Fitting a minibinder to a methionine-rich face of a STAS domain

A surface rich in methionine poses an awkward chemical problem. Its side chains are greasy and flexible, offering plenty to bury but few directional bonds to hold a partner in place. This site, on a STAS domain-containing protein from Cellvibrio, mixes methionines with small residues and borders them with polar and charged groups, so a binder has to match both shape and polarity.

The target sequence: MSDQAVVVLPNRFDYGYHKEFQQKCTDYIGDELIKNIVFDFSRVEYLDSAALGMMMMWQRRAAASHKKMYIKGAKGATAQILAMANMQRLFDYL

The starting design, an 85-residue minibinder: MKKKMKKKVKKFFKDVIKTLEKFLKGGDPELLEIAKFLVKHMMELLSEPEIKKIIKNSEEFSRLKRLFYKAVELLEKIEKKIKKQ

Co-folded model of the target and the binder:
């Protein structure tokens, strides 16, 4: 099995998604076989600072468990928001 | 462009304020941890050399610092609310 897990983010990535986001991140961070966690932004058309805060929080937790987090598929306004928030300092982009 | 970066940082700070105000109305303990990361990130942005160069000793830097202090105040209120639960 792959050591990579993918979180496919919803069209609207805001605090309303926090419970599902938390469950997926908790599951993957707790999985000893998973070393790489990818946030897939291909469907995302809206995100706010709550979503950014959640990403930052879970990146810190993943790093504490020696796991890497990545961003892929961000485009348009979403990519601009991620750049505005300087997320490239915390996440590798695929 | 320097003006483009400054505009983006200010927009991010304002959005964080809106988010923290929403968190204050909620009561989920997870909100406090998220709020701490947001406020920490604002502080880190203010400390970056590139941001300091663009803003310099200006009214706009003062405005960003004021937004940061407001965010710290909101964080403290969120913390008190959640700890009372």
């Amino acid at each position: 099995m792959s050591d990579q897990a993918v979180v496919v983010l919803p069209n609207r990535f805001d605090y309303g998604y926090h419970k599902e986001f938390q469950q997926k991140c908790t599951d993957y961070i707790g999985d000893e076989l998973i070393k790489n966690i990818v946030f897939d932004f291909s469907r995302v058309e809206y995100l706010d600072s709550a979503a950014l805060g959640m990403m930052m929080m879970w990146q810190r937790r993943a790093a504490a468990s020696h796991k890497k987090m990545y961003i892929k598929g961000a485009k348009g306004a979403t990519a601009q928001i991620l750049a505005m928030a300087n997320m490239q300092r915390l996440f590798d982009y695929l | 462009m320097k003006k483009k970066m400054k505009k983006k940082v200010k927009k991010f700070f304002k959005d964080v304020i809106k988010t923290l105000e929403k968190f204050l109305k909620g009561g989920d303990p997870e909100l406090l941890e998220i709020a701490k990361f947001l406020v920490k990130h604002m502080m880190e942005l203010l400390s970056e050399p590139e941001i300091k160069k663009i803003i310099k000793n200006s009214e706009e830097f003062s405005r960003l610092k004021r937004l940061f202090y407001k965010a710290v105040e909101l964080l403290e209120k969120i913390e008190k609310k959640i700890k009372k639960q």

All structures and effects on binding described here came from prediction and are best read as informed estimates, since nothing was measured.

The binder began with two helices against the target. The first lay across the target's S49, A50 and M84, and the second covered its G53, M56 and M57. Each variant carried one or more replacements in the binder and was compared with the reference, the best design up to that point.

The first variant, F12I, left predicted binding about the same. In the first helix, phenylalanine had touched the target's L52, M84 and A85, whereas isoleucine reached only M84. New contacts from the binder's L38, H41 and L45 may have made up the difference. The starting design remained the reference.

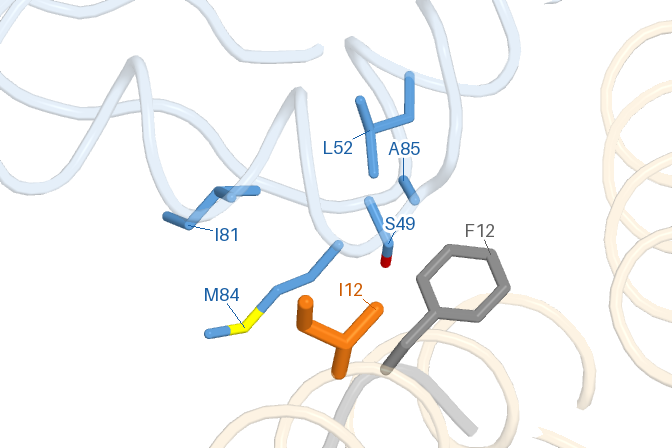
F12I near target L52, M84 and A85, with the old side chain gray, the new one orange and target residues blue. Each close-up shows one of several predicted models, with close polar atoms joined by dashes; the text goes by what most predictions agree on, which may be fewer bonds.

With T19Q, also in the first helix, the modelled interface improved. Threonine had hydrogen-bonded to the target's S49 and rested against A50. Glutamine kept a bond to S49, added one to its backbone and lay against it. The longer amide, able to both donate and accept hydrogen bonds, probably suited this polar spot, although the binder's D15 lost a backbone bond to the same serine. This variant became the reference.

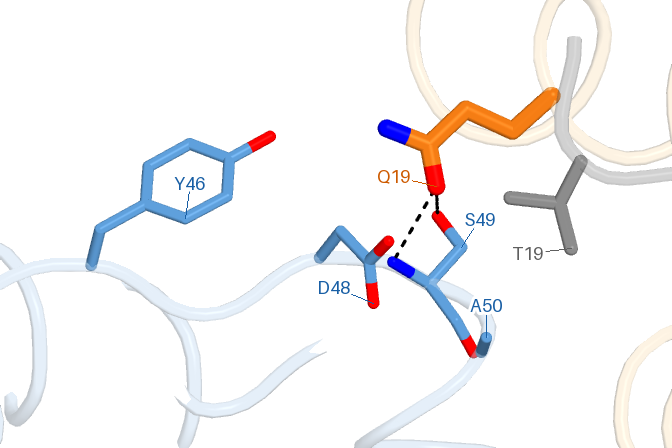
T19Q beside target D48, S49 and A50.

K8T weakened predicted binding and was set aside. Near the start of the first helix, lysine had only grazed the target's M84, and threonine sat more firmly against it. That local gain did not explain the result, but farther away the binder's D28 lost its hydrogen bond to target Y15, and its I34 lost touch with target A50.

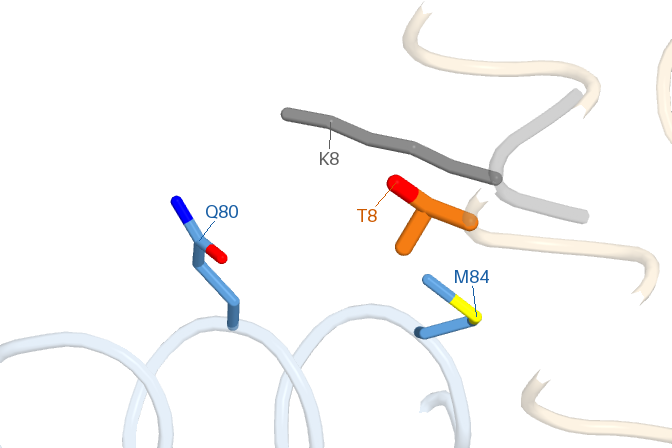
K8T with target Q80 and M84.

G26S, I34P and F37L, made together, were predicted to boost binding. Serine at the end of the first helix brushed the target's Y15, where glycine had made no steady contact. In the second helix, proline kept isoleucine's contacts with target G53, M54 and M57 but gave up Y15 and A50, while leucine added M56 to the M57 and R60 that phenylalanine had touched. The binder's K8 also bonded to target Q80, its E33 paired with R61, and its K40 no longer sat near the like-charged R60. The smaller side chains may have let the helix settle better, but no single replacement could be credited. All three entered the reference.

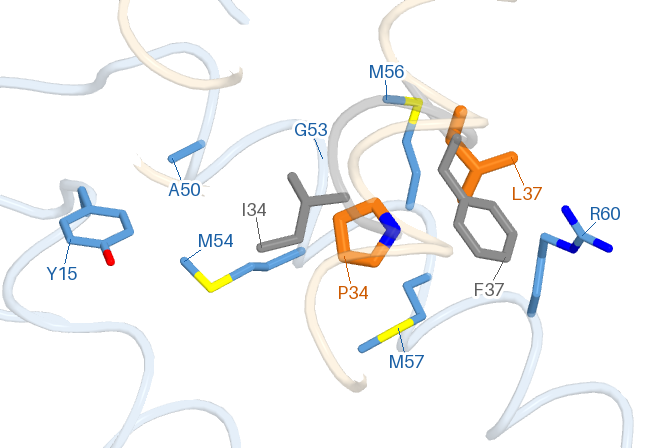
I34P and F37L facing target G53, M54, M56, M57 and R60.

Predicted binding was far weaker with P34V. Valine still met the target's G53 and M57 but missed M54, and the binder's L37 lost M56. Proline often disrupts helices, yet it was kept here; its compact ring or its backbone constraint may have suited this close approach to a target glycine.

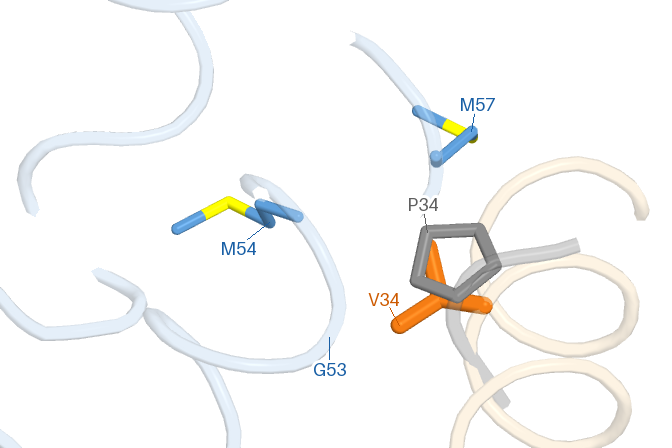
P34V against target G53, M54 and M57.

The modelled interface deteriorated when K8N, V16S and L37I were combined. Asparagine lost lysine's hydrogen bond to target Q80, and serine, in the first helix, lost valine's backbone bond to target S49. Isoleucine touched the same target residues as leucine, though the neighboring L38 lost target M56. The lost bonds were a plausible cause, but the effects could not be separated, and none of these replacements was kept.

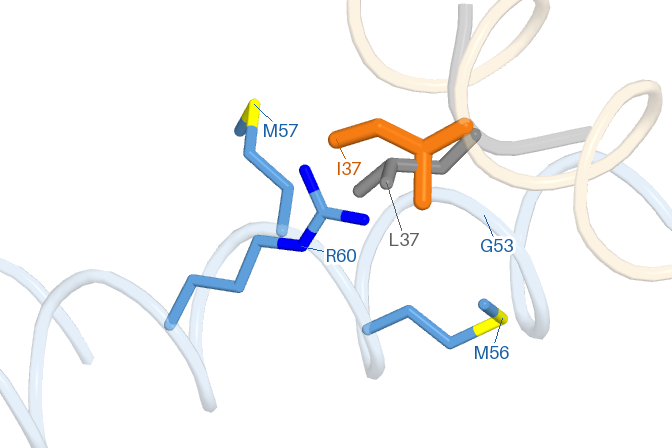
L37I with target M56, M57 and R60.

Q19R was predicted to diminish binding sharply. In the current reference, glutamine hydrogen-bonded to the target's D48 and nestled against S49 and A50. Arginine might seem a natural partner for an aspartate, but the variant could not be placed reliably on the target. Perhaps the space was too tight for so long a side chain.

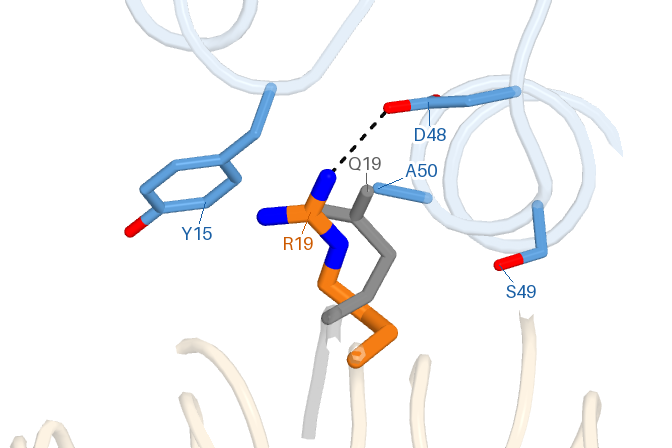
Q19R near target Y15, D48, S49 and A50.

E30G, early in the second helix, also made predicted binding much weaker. Glutamate had leaned on the target's Q22, while glycine only skimmed M57, and the binder's Q19 and P34 each lost contact with part of the site. Removing the side chain probably cost both packing and helix stability.

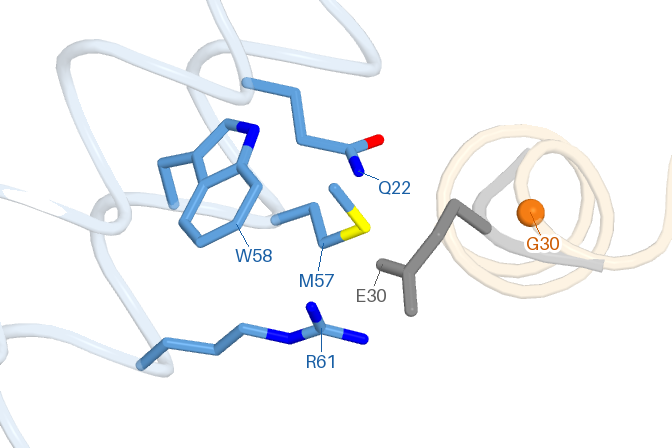
E30G with target Q22, M57 and R61.

With Q19M, the modelled interface deteriorated badly. Methionine preserved the contacts with target S49 and A50 and even reached Y15, but it could not supply the hydrogen bond to D48. Taken with the threonine and arginine results, this suggested that the position needed a polar group at the right reach. Glutamine stayed.

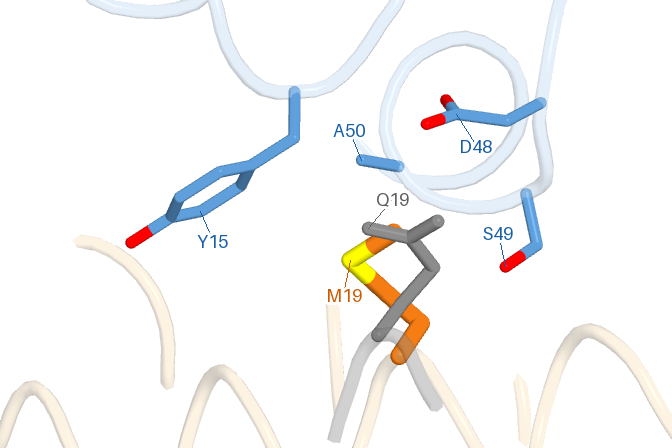
Q19M beside target Y15, D48, S49 and A50.

H41V brought a large drop in predicted binding. Histidine, farther along the second helix, had only lightly touched the target's A85 in this reference, and valine settled against M56. The local contacts hardly accounted for the drop, though the binder's K8 lost packing against target Q80 and its Q19 against S49, hinting at a wider shift.

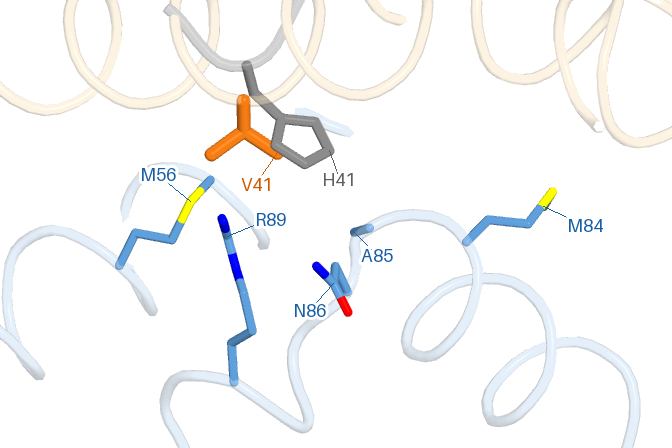
H41V among target M56, M84 and A85.

Predicted binding fell steeply with K22W. Late in the first helix, lysine had lain against the target's Y15. Tryptophan could in principle stack with a tyrosine, but no dependable bound arrangement emerged. A broad, rigid ring may not have fitted where a flexible chain did.

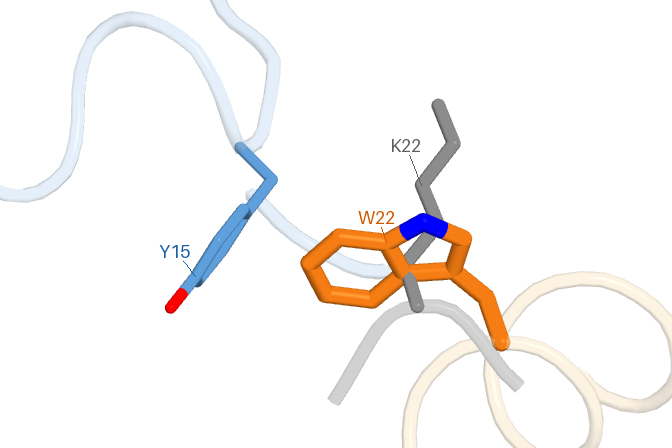
K22W next to target Y15.

D15Y in the binder was likewise predicted to weaken binding greatly. Despite sitting near the like-charged target D48, the aspartate had gripped S49 through side-chain and backbone hydrogen bonds. With tyrosine, the binder's position became uncertain, probably because the bulky ring could not reproduce that close network.

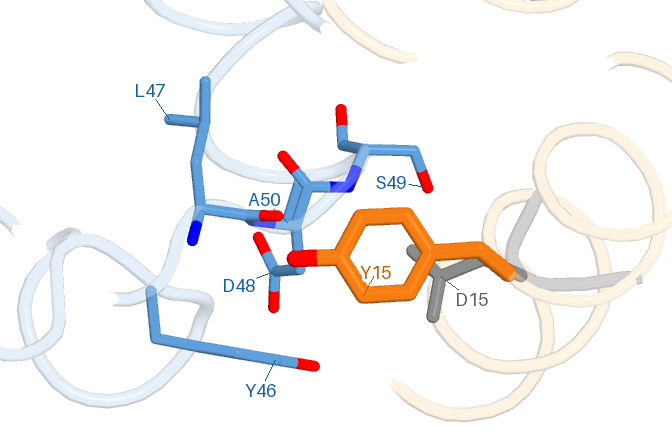
D15Y laid onto the earlier design's pose, near target D48, S49 and A50.

E33G diminished predicted binding. This second-helix glutamate had done two jobs, laying its carbon chain against the target's M57 and forming a salt bridge with R61. Glycine lost the bridge and scarcely reached the methionine, which likely explained the decline.

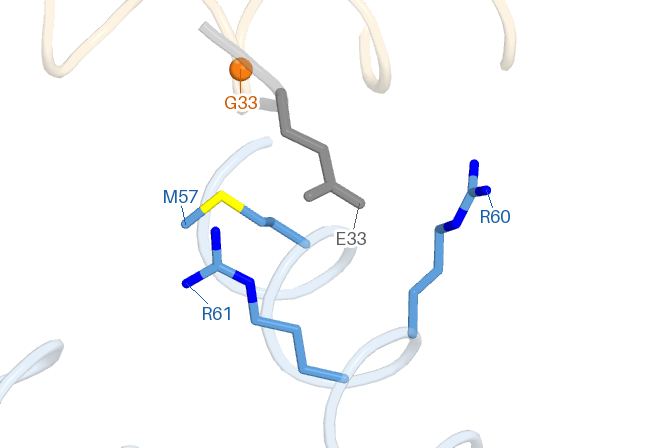
E33G facing target M57, R60 and R61.

E30M made no appreciable difference to the modelled interface, so the reference stood. Methionine rested on the target's Q22 just as glutamate had. Set beside the glycine result, this suggested that having a substantial side chain mattered more here than having a charge.

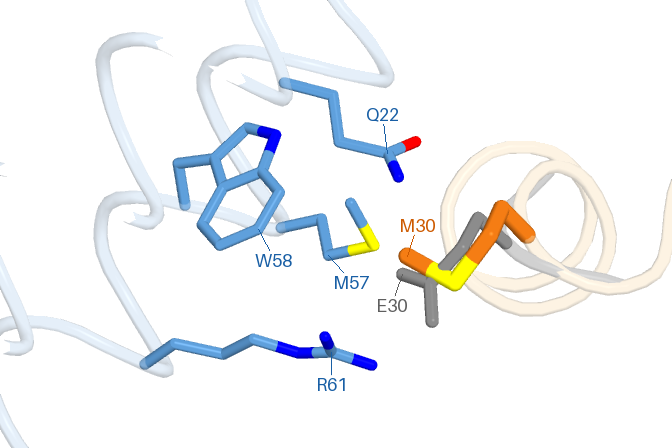
E30M with target Q22, M57 and R61.

D28N, in the loop between the helices, left predicted binding far weaker. Aspartate had formed a salt bridge with the target's K19, whereas asparagine made only glancing contact with Y15 and H18. Because the two side chains are nearly the same shape, the lost charge was the likeliest cause.

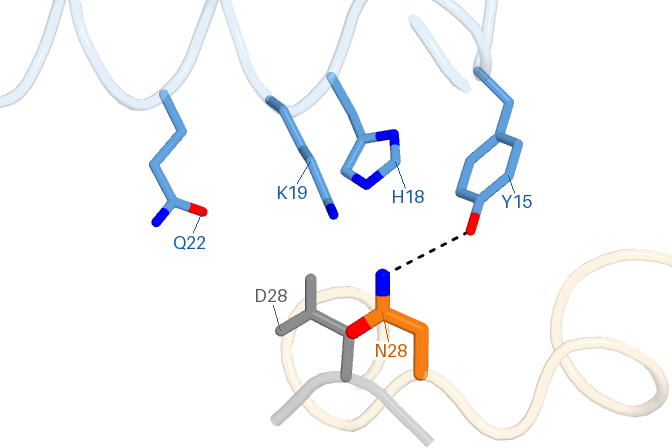
D28N near target Y15, H18 and K19.

The modelled interface improved with K22R. Arginine lay against the target's Y15 as lysine had, and the binder's K8 gained contact with target M84. The local contacts showed no clear reason, but arginine's flat guanidinium group can sit well on an aromatic ring while keeping the flexible stem that tryptophan lacks. This became the reference.

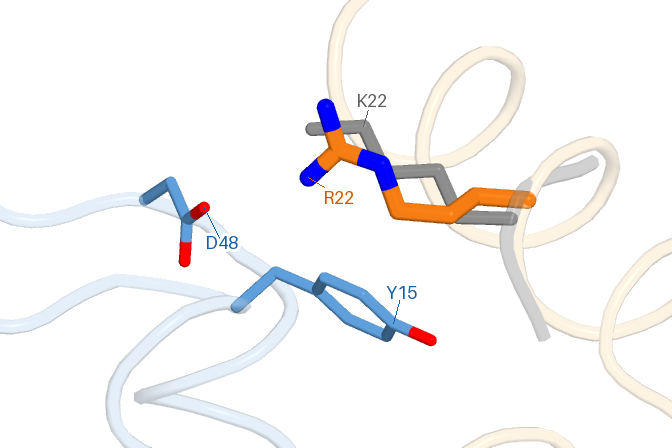
K22R with target Y15 and D48.

The combination of F23T, E33Y and L38Q was predicted to diminish binding severely, and it yielded no trustworthy placement. In the reference, F23 had covered target Y15 and A50, E33 had formed salt bridges with R60 and R61, and L38 had lain over S49, G53 and M56. The variant removed an aromatic ring, erased a charge and put an amide into a largely nonpolar patch. Any of these could have been responsible.

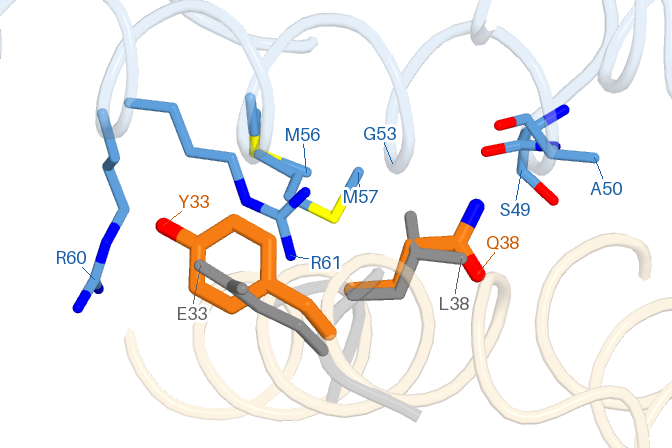
L38Q and E33Y laid onto the earlier design's pose, near target G53, M56, M57, R60 and R61.

K8T was then tried on the current reference, and predicted binding was stronger. Threonine gave up lysine's hydrogen bond to target Q80 but tucked against I81 and M84. The binder's H41 moved its hydrogen bond from the backbone of target A85 to that of M84, while its E48 lost a salt bridge to target R89. In the earlier, unfavorable attempt, threonine had reached only M84, so the intervening replacements may have positioned it better. It joined the reference.

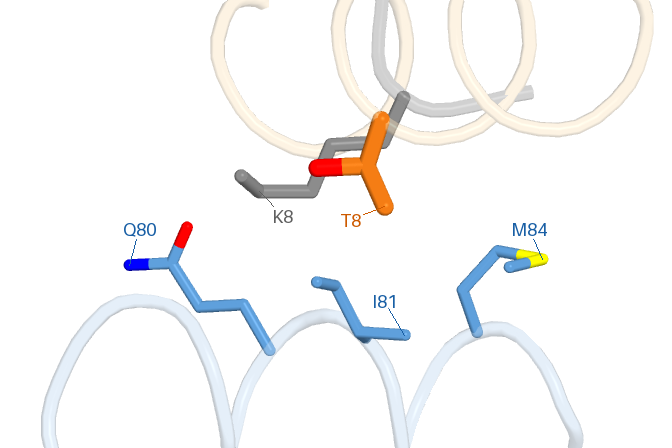
K8T beside target Q80, I81 and M84.

With L31F, the modelled interface deteriorated markedly. Near the start of the second helix, leucine had touched the target's H18, and phenylalanine added Y15 and M54. However, the binder's M5, T8 and Q19 lost contacts with target M84, I81 and S49, respectively. The larger ring may have levered the first helix out of place.

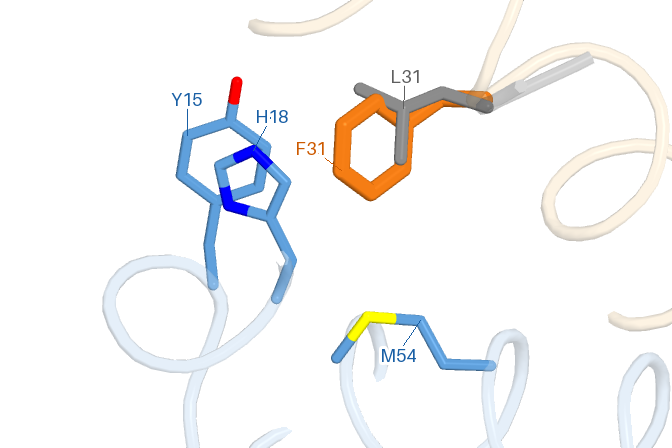
L31F among target Y15, H18 and M54.

The best design overall carried K8T, T19Q, K22R, G26S, I34P and F37L. Its interface was modelled with confidence, and its predicted binding was far stronger than that of the starting design.

Its sequence: MKKKMKKTVKKFFKDVIKQLERFLKSGDPELLEPAKLLVKHMMELLSEPEIKKIIKNSEEFSRLKRLFYKAVELLEKIEKKIKKQ

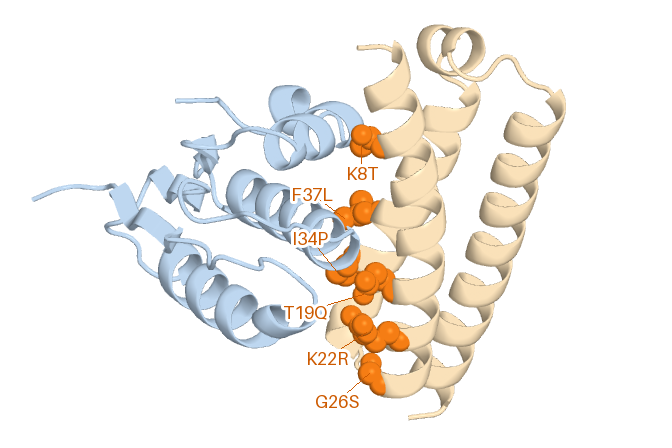
The final complex, with the target pale blue, the binder pale orange and side chains that differ from the start as orange spheres.

For this target, the predictions favored precise polar contacts beside compact hydrophobic packing. The binder's D15 and Q19 held the target's D48 and S49, while its R22 and F23 covered target Y15. Acidic side chains were favored at binder positions 28 and 33, opposite the target's K19 and its R60 and R61. Over the target's G53 and nearby methionines, the best model placed P34, L37 and L38, with proline preferred to valine and histidine preferred to valine at position 41. Near target M84, position 12 accepted phenylalanine or isoleucine, and threonine at position 8 helped only in the later setting. Position 30 took glutamate or methionine equally well.

The predictions argued against large rings at binder positions 15, 22 and 31, glycine at 30 or 33, arginine or methionine at 19, and neutralizing D28. Extra contact at one position was favored only when the rest of the interface stayed well seated.